The target was a MerR family transcriptional regulator from Secundilactobacillus.

Target sequence: MNTEEHDAFATFSKKVNWHLGIGDVSAATGVSQSQLRYWEQKGYISSEKVNGQNRKYSYETLIRVFMINNYIQQGFTLGAAEKKAAAHRETMELLKRSMVDRFQGISKIDGYPAINLGFVDDQQTEILYLVVKEDRTDVKIVEQD

Starting binder sequence: MTDKQEYQFFLVQLALEALEKGNKKLARKLLEDAVKAPSDEKQFSKQIIKIFKKYRKELLKSQ

Predicted starting complex, target first:
Amino acid sequence: MNTEEHDAFATFSKKVNWHLGIGDVSAATGVSQSQLRYWEQKGYISSEKVNGQNRKYSYETLIRVFMINNYIQQGFTLGAAEKKAAAHRETMELLKRSMVDRFQGISKIDGYPAINLGFVDDQQTEILYLVVKEDRTDVKIVEQD
Amino acid sequence: MTDKQEYQFFLVQLALEALEKGNKKLARKLLEDAVKAPSDEKQFSKQIIKIFKKYRKELLKSQ
Repeated sequence: MNTEEHDAFATFSKKVNWHLGIGDVSAATGVSQSQLRYWEQKGYISSEKVNGQNRKYSYETLIRVFMINNYIQQGFTLGAAEKKAAAHRETMELLKRSMVDRFQGISKIDGYPAINLGFVDDQQTEILYLVVKEDRTDVKIVEQD
Repeated sequence: MTDKQEYQFFLVQLALEALEKGNKKLARKLLEDAVKAPSDEKQFSKQIIKIFKKYRKELLKSQ
């Protein structure tokens, strides 16, 4: 990765928060710690040493482990499962990128969960919400004073 | 993103995985859990592990 690509990648990428120990990931996914270490050795997942302590894993890595394991449960070999998880992740990454600037949180509107997708106008006066009801999702634009 | 926004966005991503499996009910439950985000950010990792343990098998099943 040259300097220009590295700078653009760093600007685009969100900070990676390293919250989970290997035992946490194993408990959450059902994938053994020895399998997780092997997958890391193969380069399929990554971790970070935090404060000189045991290695930590991100929430994104948790999703990756879950997806690889899902394909293994479908009968794919580890290598094939990782390739399928990577392809699936590319689609999810597009969704993530499209929402990074917009996603502000989840709150309640009219008693329902509402996804705050941020301002829809250049003057920052109107906020887009997706109000998730039991059988439908409503679009609501709320004026901010 | 704040730590709360990152936690909530992670649950949105998990809800999308549930929707890919055709499980609208689980996806909605995950969004409800995101609304109930803990007030203490130290609890986010614990809550995520609890949610994964609770729904892991359901997230693996196609509907």

Every structure and every effect on binding described here was computed by a model, not measured.

## Design 1

With F10A + L16V + I49V, predicted affinity rose, and this design became the baseline. The binder's Ala10 kept the old ring's contact with target Tyr59 but gave up Leu62 and Ile63, while Val16 fell short of target Met92. Binder Val49 stayed against target Asp24 and exchanged Leu20 for Ala28. New contacts formed elsewhere with target Phe66 and Asn70, so the smaller side chains may have let the helices settle more favorably.

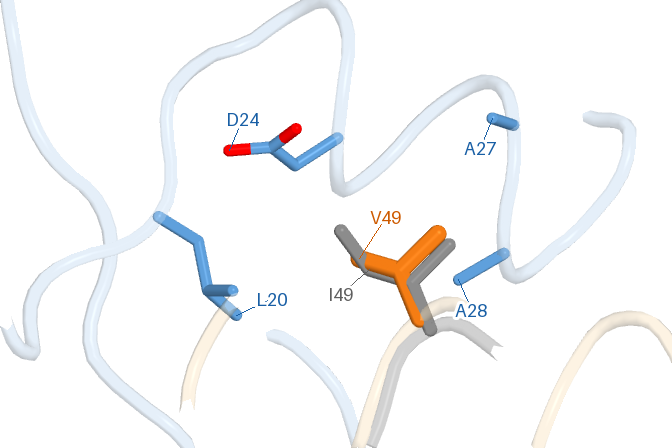
I49V is shown with the old side chain in gray, the new one in orange, and target Leu20, Asp24 and Ala28 in blue. Each close-up shows one of several predicted models, with close polar atoms joined by dashes; the text counts only contacts that most of the models share.

## Design 2

V12W + Q13L + L60E weakened the modelled interaction. Binder Trp12 traded target Ile106 for Ile115, and Leu13 reached target Ile63 and Met92. However, binder Glu60 lost the leucine's contact with target Asn70 and placed a charge against target Phe66, a plausible cost. Design 1's new contacts with those residues also disappeared.

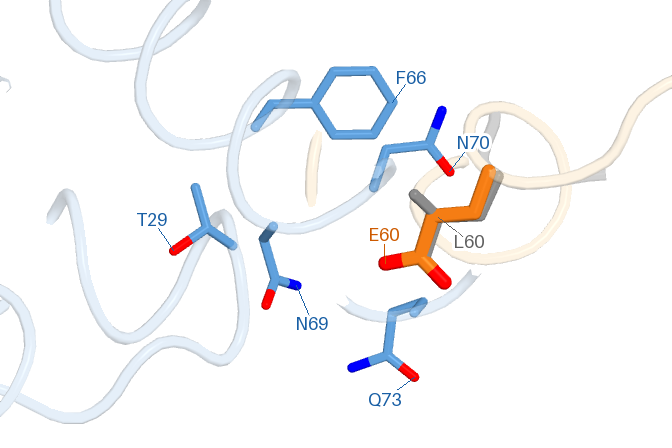
L60E is shown near target Phe66, Asn70 and Gln73.

## Design 3

E6W + I48V + R56S made the binder far less likely to bind, by the model. No reliable placement emerged, so only the old contacts offered clues. Binder Glu6 had merely grazed the target, but Ile48 had rested on target Tyr59 and Leu62, and Arg56 had hydrogen-bonded to the backbone of target Ala27. Serine was probably too short to replace that bond.

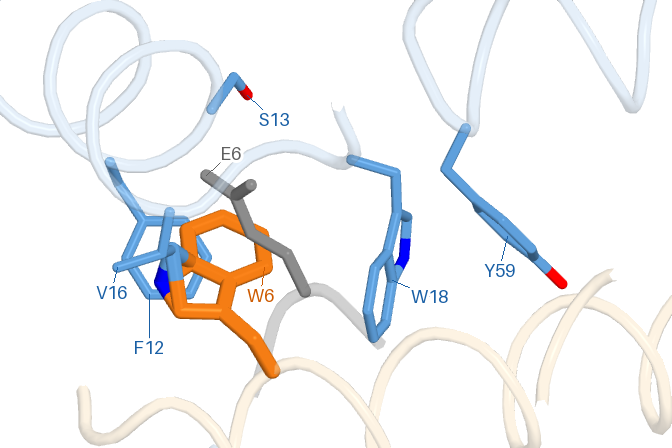
E6W appears with target Phe12, Trp18 and Tyr59.

## Design 4

After D3M + F52V + R56Y, predicted affinity fell sharply. In the binder's third helix, Phe52 had spanned target Ala28, Leu62 and Phe66; valine reached only Phe66. Binder Tyr56 hydrogen-bonded to target Asn69 in place of the Ala27 backbone, and Met3 moved from target Trp18 to Asn17 and His19. The new contacts apparently could not replace the third helix's original grip.

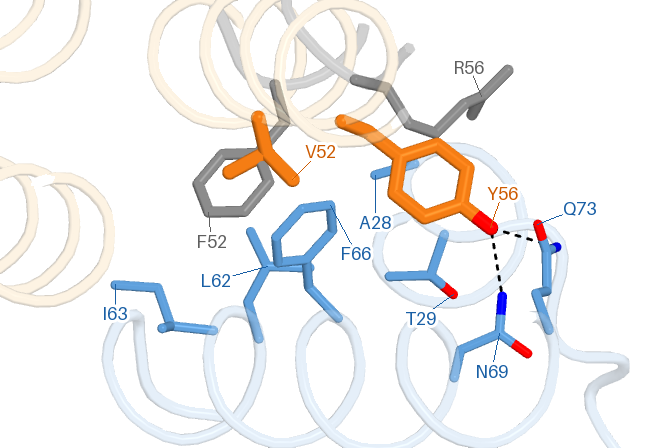
R56Y and F52V are drawn with target Ala28, Leu62, Phe66 and Asn69.

## Design 5

Q5I + I48K + R56M left the modelled interaction much weaker, and the binder shifted position. Its Ile5 and Met56 lacked the polar groups that had bonded to the target backbone at Gln104 and Ala27, respectively. Binder Lys48 kept target Tyr59 but lost Leu62, bringing charge to a nonpolar patch. Any of these changes could have contributed.

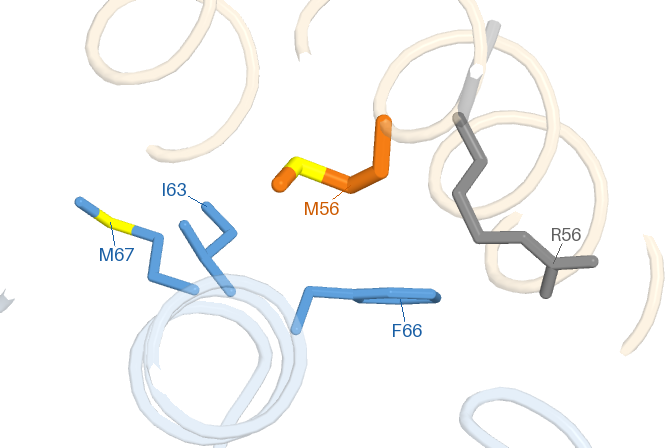
R56M is shown by target Ile63, Phe66 and Met67, with the old binder laid onto the new pose.

## Design 6

V12L + L59F strengthened the modelled interaction, and both edits entered the baseline. Binder Leu12 kept target Phe103 and reached Ile115 instead of Ile106. Binder Phe59 lay against target Phe66 as the leucine had, perhaps gaining from the pairing of aromatic rings. The binder's Arg56 also met Phe66, although its Lys21 lost a hydrogen bond to target Asn70.

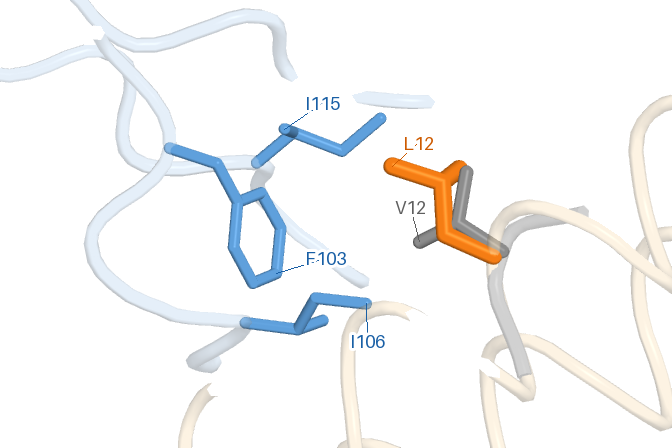
V12L is shown among target Phe103, Ile106 and Ile115.

## Design 7

With E6F + F9I + L31K, predicted affinity dropped steeply, and the model could not place the binder with confidence. In the baseline, binder Glu6 had touched target Val16 and Tyr59, Phe9 had covered target Met99 and Phe103, and Leu31 had met target Pro113 and Val132. Lysine probably suited that last, nonpolar site poorly, but the cause remained unresolved.

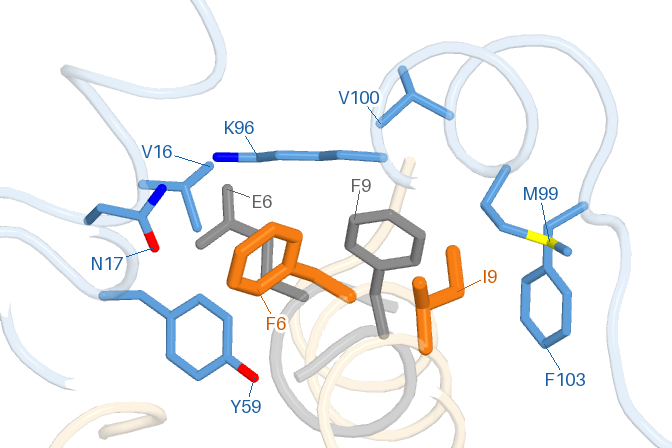
E6F and F9I appear with target Val16, Tyr59, Met99 and Phe103.

## Design 8

E17Y + R28Y + D33E was more likely to bind, by the model, and became the baseline. Binder Glu17 had contacted target Met67 and His88. Tyrosine also covered target Phe66, Asn70 and Tyr71, and hydrogen-bonded to Asn70 instead of His88. A ring with a polar tip seemed well matched to this mixed surface.

Binder Tyr28 gave up the arginine's bond to the backbone of target Val132 and lay along Pro113, Lys133 and Glu134. Binder position 33 made no lasting contact before or after, making the tyrosines the likelier contributors.

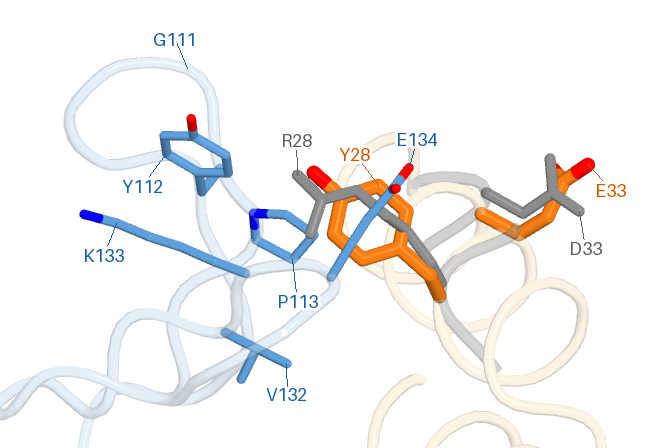
R28Y and D33E are drawn with target Pro113, Val132, Lys133 and Glu134.

## Design 9

Y17W + V35Y left predicted affinity about the same, and the baseline was kept. Binder Trp17 covered the same surface as tyrosine, moving its hydrogen bond from target Asn70 to Tyr71. Binder Tyr35 kept target Ser107 and exchanged Pro113 for Ile106 and Lys108. Both sites appeared to accept more bulk without clear benefit.

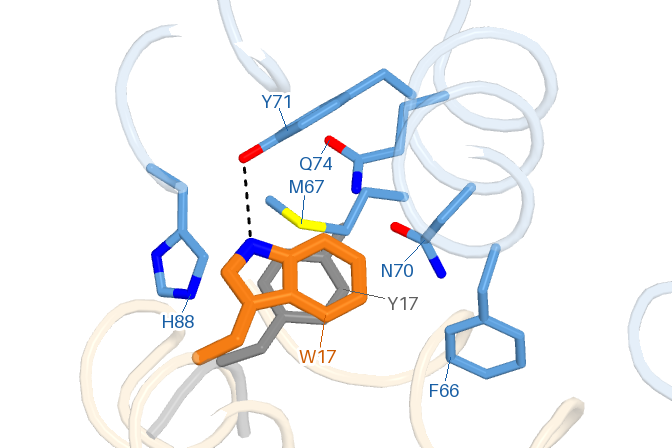
Y17W is shown among target Phe66, Asn70, Tyr71 and His88.

## Design 10

The model rated Q5W + I48F far less likely to bind and found no dependable arrangement for it. Binder Gln5 had bonded to the backbone of target Gln104, while Ile48 had fitted against target Tyr59 and Leu62. A large ring may have crowded either site.

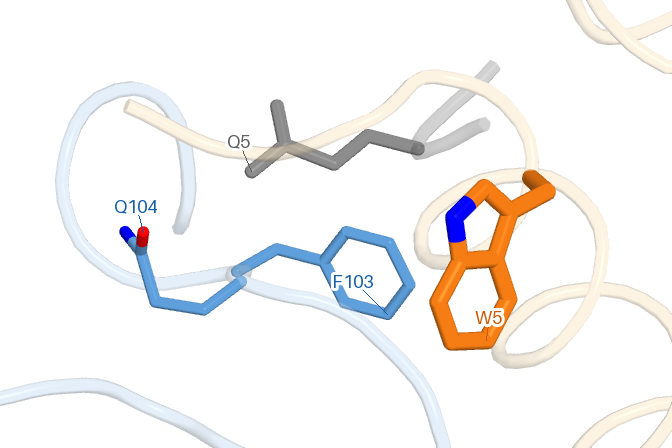
Q5W is laid onto the earlier design's pose beside target Phe103 and Gln104.

## Design 11

The modelled interaction became much weaker with E6F + Y7Q + R56M. Binder Phe6 found target Phe12 and Val16, but Gln7 lost the tyrosine's contact with target Tyr59. Binder Met56 retained target Phe66 while losing Thr29 and the backbone hydrogen bonds to Ala27 and Ala28. Methionine seemed able to imitate arginine's nonpolar stem, but not its hydrogen-bonding tip.

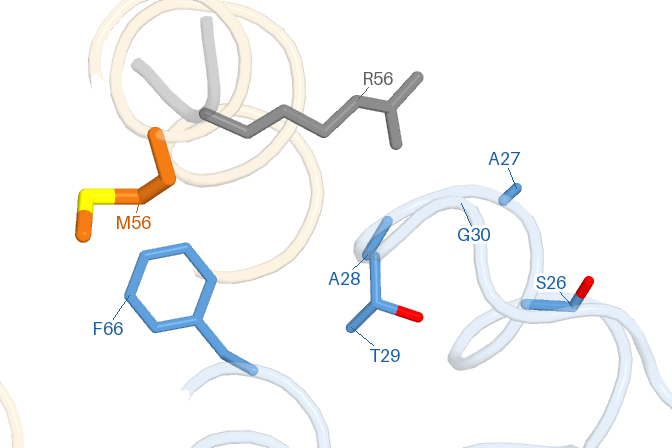
R56M appears with target Ala27, Ala28, Thr29 and Phe66.

## Design 12

M1W + Q5H + S45N caused a large fall in predicted affinity and left the binder's position uncertain. Its Met1 and Gln5 had both rested on target Phe103, while its Ser45 had only brushed target His19, Leu20 and Tyr59. Disturbing the start of the binder was one possible cause, though no new contacts could confirm it.

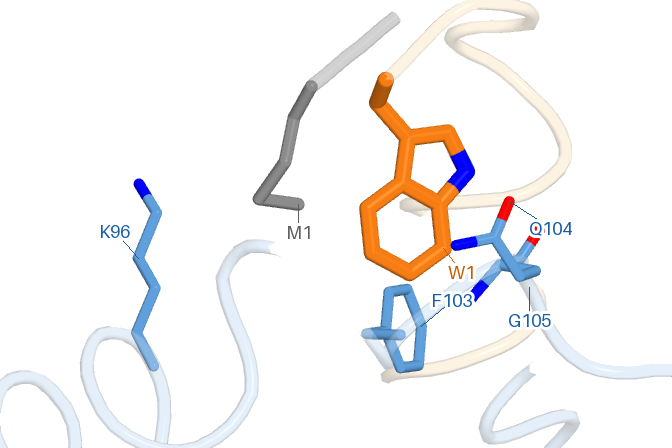
M1W is laid onto the earlier design's pose near target Lys96 and Phe103.

## Design 13

Y17I + V49I greatly weakened the modelled interaction. Binder Ile17 kept target Met67 and His88 but lost Phe66, Tyr71 and Asn70, including the hydrogen bond. Binder Ile49 touched target Asp24 and Ala28 just as valine had. The missing ring was the more visible explanation, although extra bulk at position 49 may also have mattered.

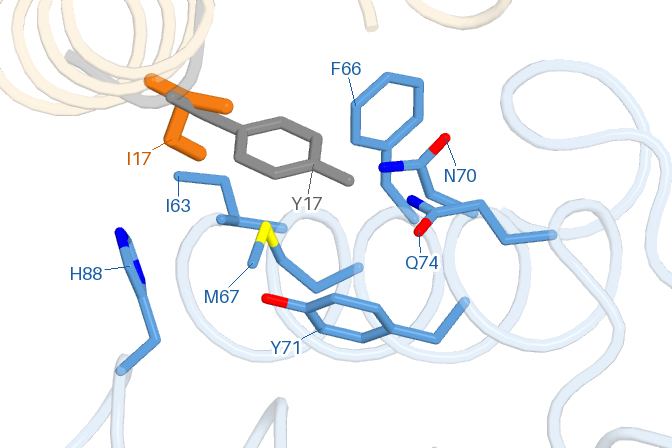
Y17I is drawn with target Phe66, Met67, Asn70, Tyr71 and His88.

## Design 14

Predicted affinity was essentially unchanged by Q5D + F9V + Q13L, which was not carried forward. Binder Asp5 lost the backbone bond to target Gln104, and Val9 lost target Lys96, though both still touched target Phe103. Binder Leu13 added target Leu95 to Ile63 and Met92. Either this nonpolar gain offset the losses, or the lost contacts mattered little.

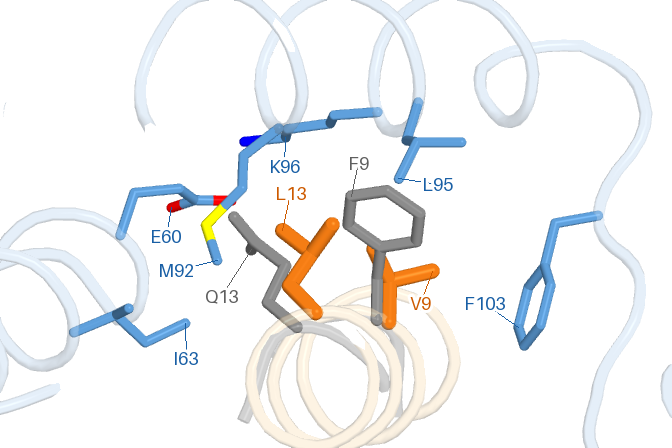
Q13L and F9V are shown with target Ile63, Met92, Leu95 and Phe103.

## Design 15

A10I + E20R + K21N was less likely to bind, by the model. Binder Ile10 added target Ile63, and salt bridges formed elsewhere with target Lys96 and Lys108. However, the hydrogen bonds from binder Glu20 to target His88 and from binder Lys21 to target Asn70 vanished, and the replacements only skimmed the surface. Those losses may have outweighed the gains.

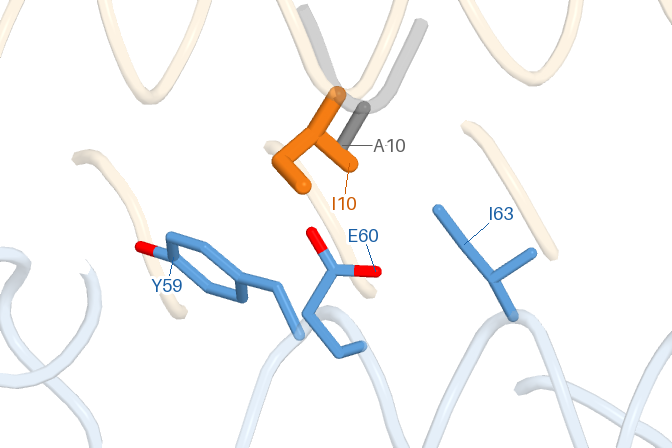
A10I appears beside target Tyr59, Glu60 and Ile63.

## Design 16

With M1L + Q8V + R56I, predicted affinity fell far below the baseline, and no trustworthy complex emerged. Binder Met1 had touched target Lys96 and Phe103. Binder Gln8 had bonded to the target backbone at Ile106, and Arg56 had done so at Ala27 and Ala28. Valine and isoleucine side chains could form no such bonds, which probably contributed.

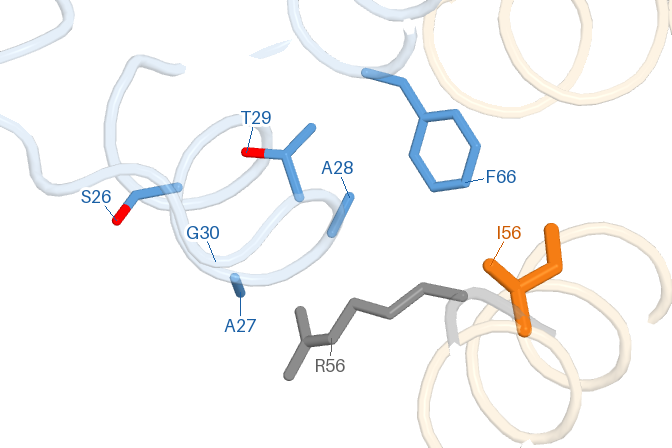
R56I is laid onto the earlier design's pose near target Ala27, Ala28 and Phe66.

## What the target wanted from a binder

Design 8 was the best overall, with predicted affinity far above the start and a confidently modelled interface. It carried F10A + V12L + L16V + E17Y + R28Y + D33E + I49V + L59F.

Final binder sequence: MTDKQEYQFALLQLAVYALEKGNKKLAYKLLEEAVKAPSDEKQFSKQIVKIFKKYRKEFLKSQ

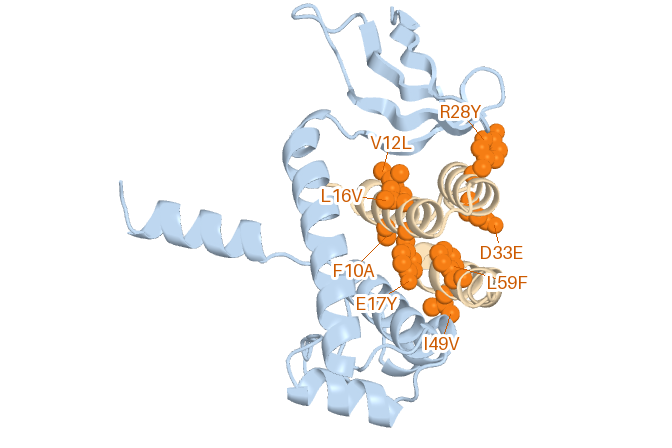
The final complex shows the target in pale blue and the binder in pale orange, with side chains that differ from the start as orange spheres.

Because edits always came in groups, the preferences at single positions remained inferences. The predictions favored surrounding target Phe66 with nonpolar and aromatic side chains, supplied by binder Leu14, Tyr17, Phe52 and Phe59. Position 17 suited a large ring able to hydrogen-bond, either tyrosine or tryptophan. They also favored binder Arg56 against the backbone of target Ala27 and Ala28: every design that replaced it fared far worse.

Elsewhere on the binder, the predictions favored small residues at 10 and 49, nonpolar ones at 12, 31 and 48, tyrosine at 28, and the hydrogen bonds of Gln8, Glu20 and Lys21. Positions 9, 13 and 35 tolerated some change, and position 5 accepted aspartate. Changes to avoid, on this evidence, were rings at 5 or 6, charges at 31, 48 or 60, and smaller aliphatic side chains in place of the rings at 17 and 52.